# Antibody replacements at a loop of Flowering-promoting factor 1-like protein 1

A loop proline, next to a leucine, marked the site that this antibody Fv was modelled to occupy on Flowering-promoting factor 1-like protein 1 from Mesangiospermae.

Target sequence: MSVWVFNSNGVITTQNASKRKALVHLPTGQVVSSYSSLEQILRELGWERYYEGESDLYQFHKHSSIDLISLPRDFSRFSSVYMYDIVIKNPNIFHVRDV

Starting Fv: VH: EVQLVESGGGLVQPGGSLRLSCAASGFTFSLWPMNWVRQAPGKGLEWVGEIKNFLNNYTTHYAESVKGRFTISRDDSKNSLYLQMNSLKTEDTAVYYCARILTLVPFDSDNDLGKDPWGQGTTVTVSS VL: DIVMTQTPLSLSVTPGQPASISCKSSQSLVNEYGFTLLNWVLQKPGQSPQRLIYEASNRDSGVPDRFSGSGSGTDFTLKISRVEAEDVGVYYCMQIYNLITFGQGTKLEIK

Co-folded model of the target and the binder:
């Protein structure tokens, strides 16, 4: 849906609605739309829930590595920064797309 | 490098059965849906069916022309895809390909994982 | 079931001349995220099929820039700006929106 908005410079734009990022799981061709589906995918890639970190984070780790995936508890705050981190830590499985 | 190799083709009489195999290598086979596609002599490509991965509970789908006669299965521990063909008809005569077909392609990917690999095909001839 | 209709079914082209192949789907191939799930595939003589174009308009790696795909929704076109001898083969449009369906194929030959 396109909306007309004014930014701090007084410019009319609909671009903010079209520049959202989505995390795509390449094997299924599906957009990750919930933490429950993301967790299922990550578990099959060898990630496990990590509960010993900060209680306000949704975290995963692998036994074979020191890497953590650290996500906000609220999926509405799941932004491109976290998506790119997931891409880097799982090569060739995920892709970030504009939607 | 990603490879798919079909085997098990041959000559069979109408009403007979045949099992095709596809050996996969060079990618994490268990993460990907897989497809069978066939091509009758002098004809175009015809999708036969698919099998999803474990995330979709290995659900299968089939073209109407083979439904009820063909069964797709996979063994992720052996990186293998199978096509069991029963009640074969002369119109099932074709080259059979296995293929990994991506729904979405990673942007600017030069590696084999951004490809749609197809095997070389195995020939099934159904003739009296 | 999504039906893919391809025209022409056969095309004979003088080298250096353009070629155009049309593909029509029985329903829109654009998903809820705006991705157009239409590919073009080439099968050269004696070879397995290989992808040329993905998502209607994106050339695969190694595909010459004389190939271009366009269209959205239900009407799609593959164009070759200058046909070369190596372009002979059968071209298929392929939908991957719901299951997989191929067009009938377009055989490209050189005059």
């Amino acid at each position: 849906m396109s909306v007309w908005v004014f930014n701090s410079n007084g410019v009319i734009t609909t671009q903010n609605a079209s520049k959202r990022k989505a995390l795509v799981h390449l094997p299924t061709g599906q957009v990750v739309s919930s933490y429950s589906s993301l967790e299922q995918i990550l578990r099959e890639l060898g990630w496990e829930r990590y509960y010993e970190g900060e209680s306000d984070l949704y975290q995963f780790h692998k036994h074979s590595s020191i890497d953590l995936i650290s996500l906000p508890r609220d999926f509405s705050r799941f932004s491109s920064v976290y998506m790119y981190d997931i891409v880097i830590k799982n090569p060739n499985i995920f892709h970030v797309r504009d939607v | 490098e990603v490879q798919l190799v079909e085997s098990g083709g041959g000559l069979v009489q109408p009403g007979g059965s045949l099992r095709l195999s596809c050996a996969a290598s060079g990618f994490t086979f268990s993460l990907w849906p897989m497809n069978w596609v066939r091509q009758a002599p002098g004809k175009g490509l015809e999708w036969v069916g698919e099998i999803k991965n474990f995330l979709n509970n290995y659900t299968t789908h089939y073209a109407e022309s083979v439904k009820g006669r063909f069964t797709i299965s996979r063994d992720d521990s052996k990186n293998s895809l199978y096509l069991q063909m029963n009640s074969l008809k002369t119109e099932d005569t074709a080259v059979y390909y296995c293929a990994r077909i991506l729904t979405l392609v990673p942007f600017d990917s030069d590696n084999d994982l951004g490809k749609d690999p197809w095997g070389q095909g195995t020939t099934v001839t159904v003739s009296s | 079931d999504i039906v893919m209709t391809q025209t022409p079914l056969s095309l004979s082209v003088t080298p250096g001349q353009p070629a155009s192949i049309s593909c029509k789907s029985s329903q829109s191939l654009v998903n809820e995220y705006g991705f157009t799930l239409l590919n073009w595939v080439l099968q050269k003589p004696g070879q397995s099929p290989q992808r040329l174009i993905y998502e209607a308009s994106n050339r695969d790696s190694g595909v010459p820039d004389r190939f271009s795909g366009s269209g959205s929704g239900t009407d799609f076109t593959l164009k070759i700006s200058r046909v070369e001898a190596e372009d002979v083969g059968v071209y298929y449009c392929m939908q991957i929106y719901n299951l997989i369906t191929f067009g009938q194929g377009t055989k490209l030959e050189i005059k």

That proline, target P27, lay against VH W32 and VH P33. Nearby, CDR-H2 met a target helix bearing Q40, I41 and E44, while VL reached the target's C terminus. Numbering is sequential along each chain, and residues without a VH or VL label belong to the target.

None of these antibodies was made or assayed, so every structure and outcome is a prediction. Each step was compared with the parent sequence, meaning the best design up to that point.

## Step 1: VH P33G

VH P33G was predicted to diminish binding. The CDR-H1 proline had rested against P27, and the glycine variant could not be placed reliably. Removing the ring probably cost both nonpolar surface and loop rigidity.

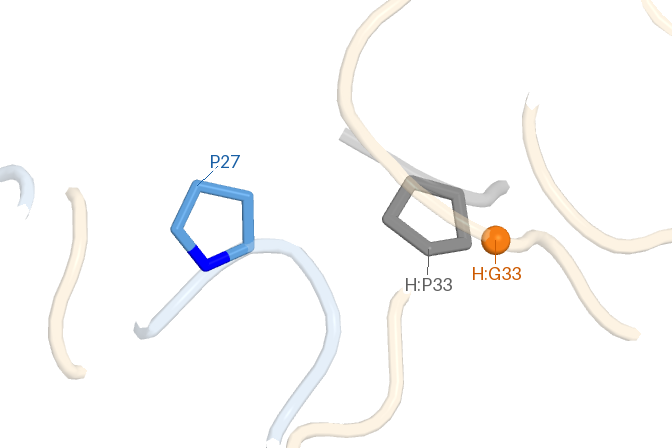
VH P33G beside target P27, with the old side chain in gray, the new one in orange and the target in blue. In every panel, a dashed line is a polar contact in that particular model; a bond that most other predictions lack is treated as absent in the text.

## Step 2: VH L55K

In CDR-H2, VH L55K was computed to be unfavorable. Leucine had covered Q40 and I41 on the helix. No dependable complex emerged with lysine, whose charge may have been a poor match for nonpolar I41.

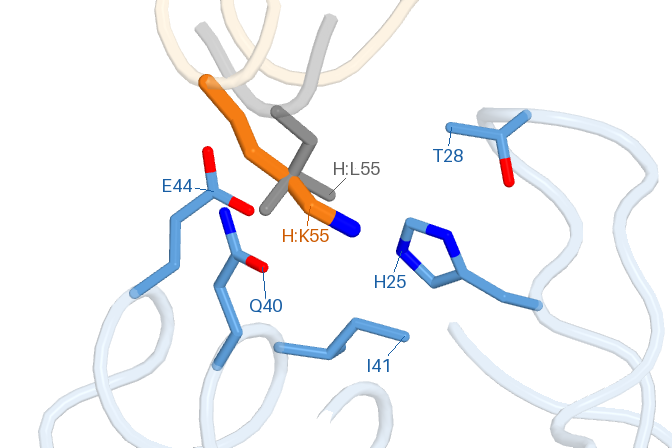
VH L55K with target Q40, I41 and E44.

## Step 3: VH P106D

VH P106D was predicted to destabilize the complex. This CDR-H3 proline had contacted L26. The variant's binding geometry was uncertain, but a carboxylate would plausibly be costly to bury beside a leucine.

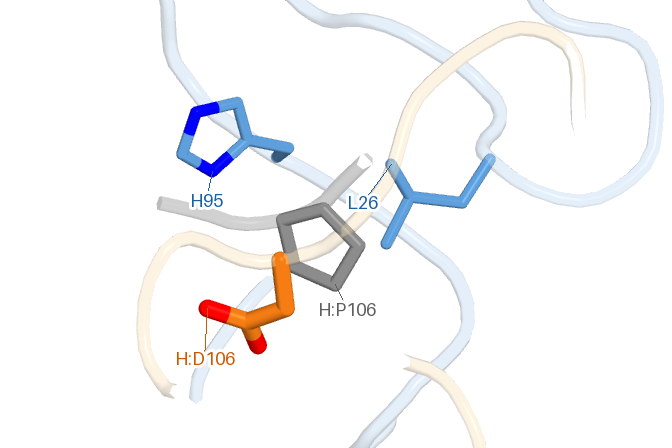
VH P106D near target L26 and H95.

## Step 4: VL Y33M

The CDR-L1 replacement VL Y33M was expected to reduce affinity. Tyrosine had spanned V31 and V99, whereas methionine yielded no trustworthy arrangement. A flexible chain may have substituted poorly for the broad ring.

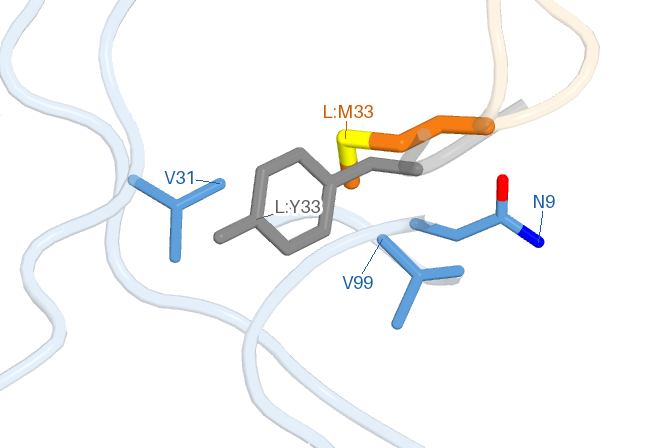
VL Y33M with target N9, V31 and V99.

## Step 5: VH G114F

VH G114F was predicted to boost binding greatly. Glycine had made no stable target contact from this CDR-H3 position, but phenylalanine settled against L26 and N92. The added hydrophobic burial apparently outweighed two losses: the contact of VH T103 with G29, and a backbone hydrogen bond between VH F107 and H95. This variant became the parent sequence.

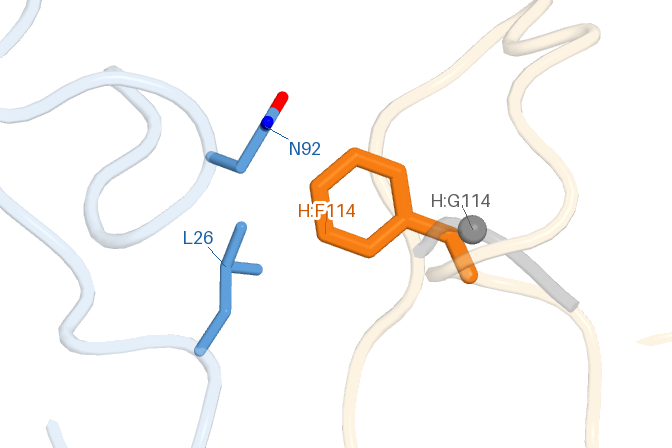
VH G114F beside target L26 and N92.

## Step 6: VH N56R

VH N56R, in CDR-H2, was predicted to be deleterious. Asparagine had only grazed T28 and Q30. Arginine leaned on T28 and hydrogen-bonded to Q30, but VH L31 lost a contact it had with P27 in the parent sequence. The new interactions may not have repaid that loss and the cost of ordering a long side chain.

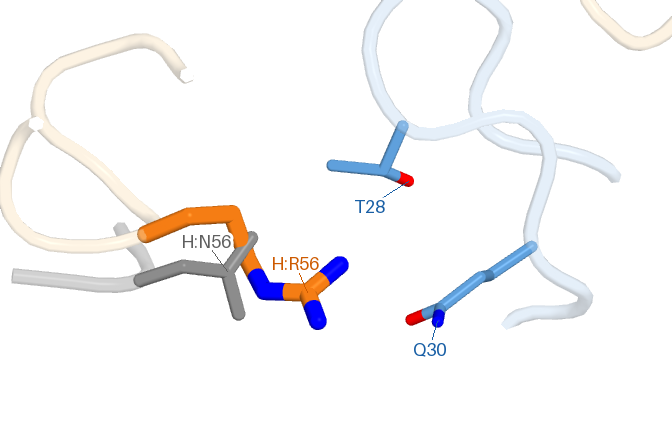
VH N56R with target T28 and Q30.

## Step 7: VH P106D

Repeated with VH F114 in place, VH P106D was expected to reduce affinity sharply. Proline had touched both L26 and H95 in this parent sequence, and aspartate again left the binding mode unresolved. Both results suggested a need for the rigid, nonpolar ring.

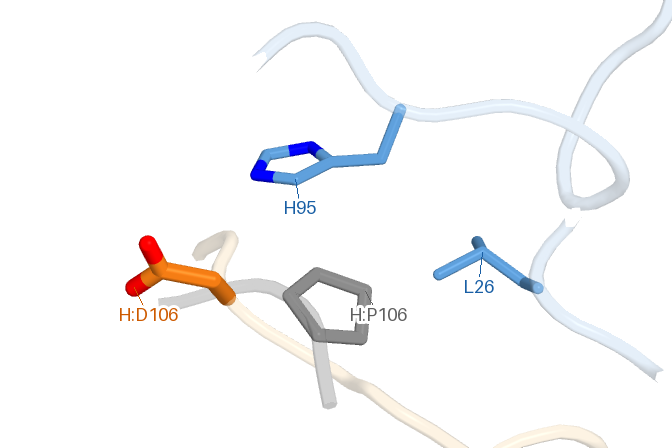
VH P106D alongside target L26 and H95.

## Step 8: VH F54K

VH F54K was computed to be favorable and was carried forward. Both side chains lay against E44 from CDR-H2. Lysine probably suited that acidic neighbor better, although no salt bridge appeared. Elsewhere, VH T103 regained G29 and VH L31 let go of P27.

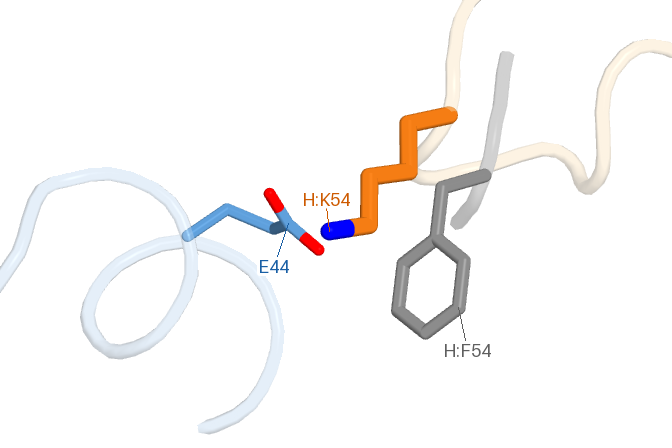
VH F54K next to target E44.

## Step 9: VH W32V

VH W32V was predicted to diminish binding. The CDR-H1 tryptophan had covered L26 and P27, while valine reached only P27. VH L31 and VH L102 picked up contacts with P27, and VL F35 with V24, but these apparently could not replace the large ring over L26.

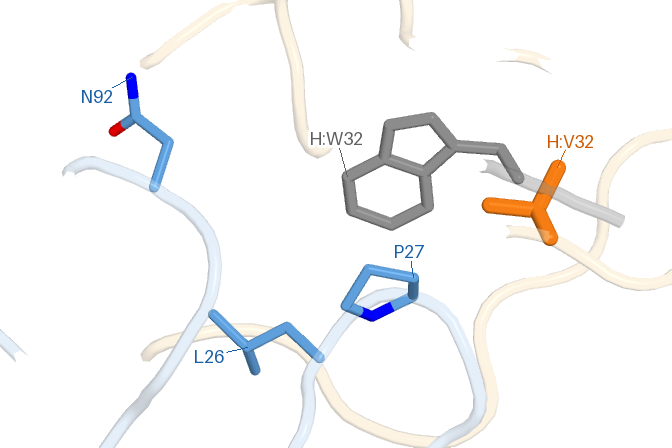
VH W32V with target L26, P27 and N92.

## Step 10: VH S30R

VH S30R was predicted to be neutral and was not kept. The CDR-H1 serine had no consistent partner, whereas arginine hydrogen-bonded to the backbone of E44. Such a bond may gain little over those both groups can make with water.

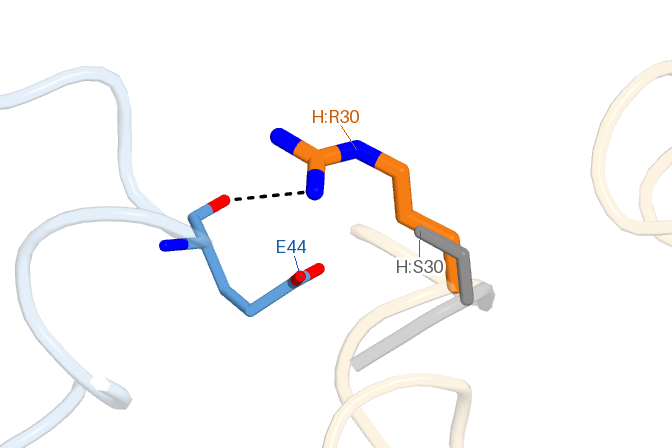
VH S30R near target E44.

## Step 11: VL Y33L

With VL Y33L, the computed effect was unfavorable. Leucine held on to V31 but missed V99, and VH T103 lost G29. Together with the methionine result, this suggested that hydrophobicity alone was insufficient without tyrosine's shape and reach.

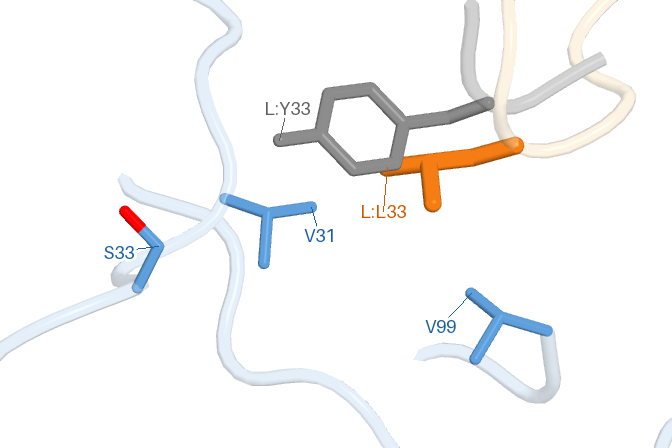
VL Y33L with target V31, S33 and V99.

## Step 12: VH S109E

VH S109E was expected to leave affinity about the same, so the parent sequence stood. Neither serine nor glutamate engaged the target persistently from this CDR-H3 position, which probably explained why the charge mattered little.

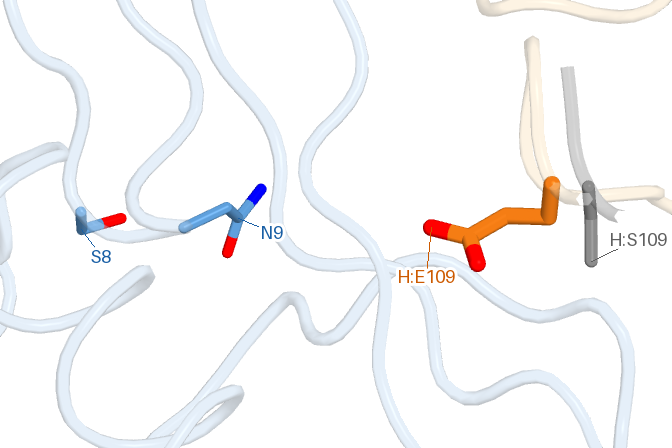
VH S109E with target S8 and N9.

## Step 13: VH N53M

VH N53M was predicted to stabilize the complex and joined the parent sequence. The CDR-H2 asparagine had merely brushed P27 and T28, whereas methionine packed against both. Its longer, nonpolar chain likely fitted the proline ring and threonine methyl group better than an amide did.

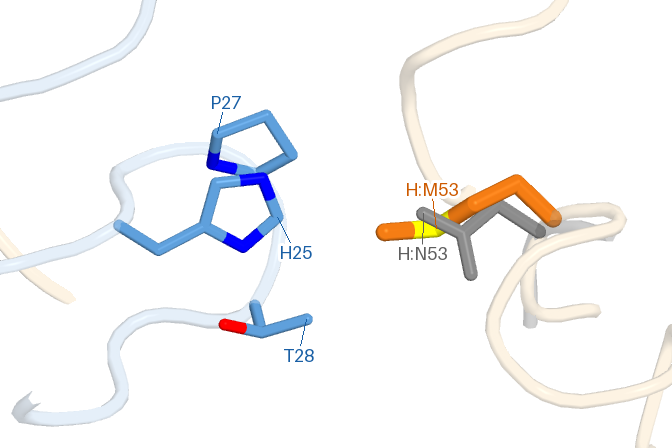
VH N53M beside target H25, P27 and T28.

## Step 14: VH T103V

In CDR-H3, VH T103V was predicted to be neutral, and threonine stayed. The two similarly shaped side chains both sat against G29, suggesting that the hydroxyl contributed little.

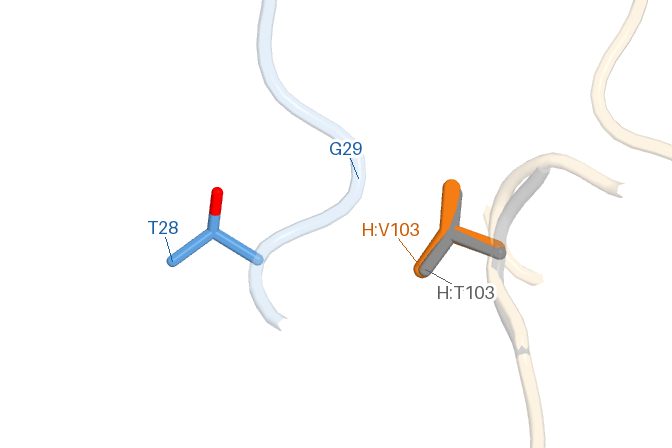
VH T103V near target T28 and G29.

## Step 15: VH S109E

Tried with VH M53 present, VH S109E again made no appreciable difference to predicted binding. Neither side chain had a lasting target contact, and serine was retained.

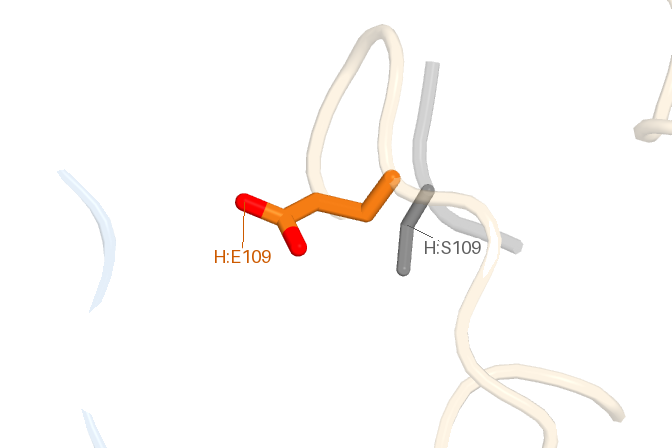
VH S109E, with no target residue close enough to be drawn.

## Step 16: VH K54H

VH K54H was computed to be neither favorable nor unfavorable, so lysine remained. Histidine preserved the packing against E44 and added a hydrogen bond to it. That bond may have roughly compensated for giving up lysine's full positive charge.

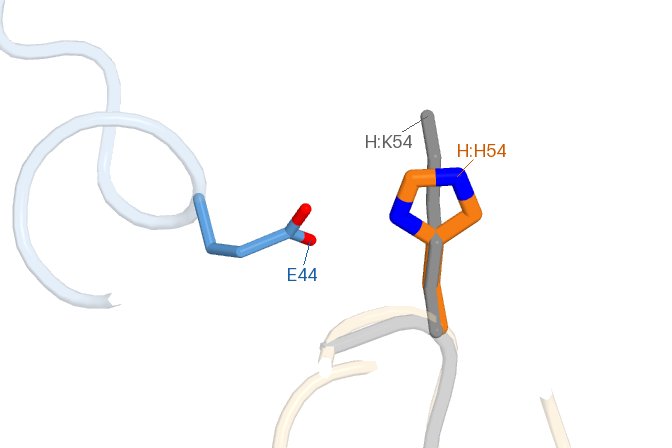
VH K54H beside target E44.

## Step 17: VH L113I

Affinity was expected to hold steady with VH L113I, which was not adopted. Both isomers contacted N92 from CDR-H3, so the position of the branch seemed unimportant.

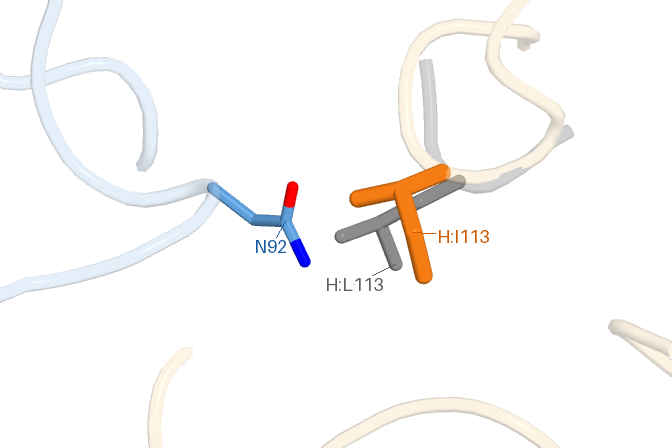
VH L113I next to target N92.

## Step 18: VH L55H

VH L55H was predicted to be deleterious. Leucine had lain across Q40, I41 and E44. Histidine kept the latter two and hydrogen-bonded to E44, but lost Q40. VH K54 also parted from E44, while VH L31 gained E44 and VH L104 gained G29. As with lysine, a polar side chain seemed less suited to this spot on the helix.

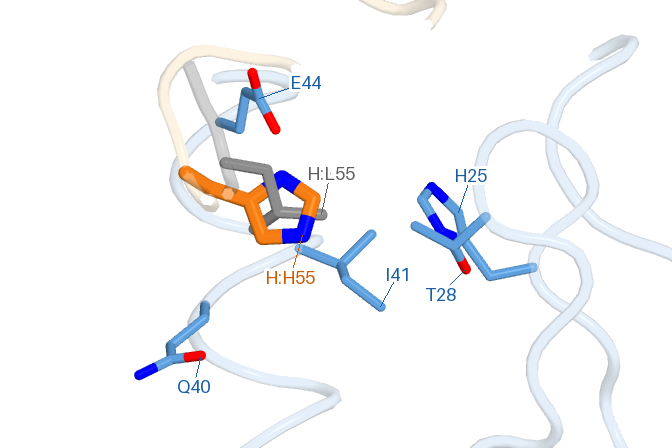
VH L55H with target Q40, I41 and E44.

## VH N53M, F54K and G114F together

The highest-ranked design carried these three replacements and was predicted to bind far better than the starting Fv.

Final Fv: VH: EVQLVESGGGLVQPGGSLRLSCAASGFTFSLWPMNWVRQAPGKGLEWVGEIKMKLNNYTTHYAESVKGRFTISRDDSKNSLYLQMNSLKTEDTAVYYCARILTLVPFDSDNDLFKDPWGQGTTVTVSS VL: DIVMTQTPLSLSVTPGQPASISCKSSQSLVNEYGFTLLNWVLQKPGQSPQRLIYEASNRDSGVPDRFSGSGSGTDFTLKISRVEAEDVGVYYCMQIYNLITFGQGTKLEIK

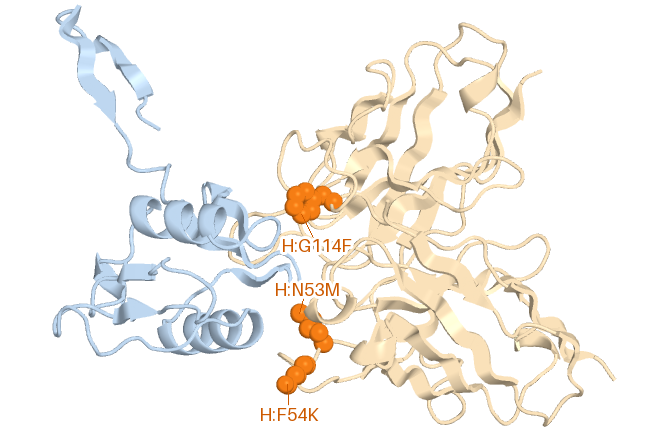
The whole final complex, with the target in pale blue, the Fv in pale orange and the side chains that differ from the start as orange spheres.

## What this target wanted from a binder

The predictions chiefly favored nonpolar cover over the target loop from L26 to T28. Aromatic VH F114 and VH W32, methionine at VH 53, and prolines at VH 33 and VH 106 supplied it. On the helix, they favored leucine at VH 55, with lysine or histidine at VH 54 facing E44. At VL 33, they preferred a tyrosine spanning V31 and V99.

The confidently modelled final interface also placed VH F107 and VL F35 against R97, which formed a salt bridge with VL E55, while VH N111 hydrogen-bonded to N92. Those positions were never varied, so their individual worth remained unknown.

The predictions argued against removing either proline, trading the rings at VH 32 or VL 33 for aliphatic chains, putting polar groups at VH 55, or placing arginine at VH 56. The replacements tried at VH 30, 103, 109 and 113 were tolerated without benefit. No variant that added a hydrogen bond outranked its parent sequence, whereas predicted binding improved twice when a hydrophobic side chain reached the target loop from a position that had made little or no contact.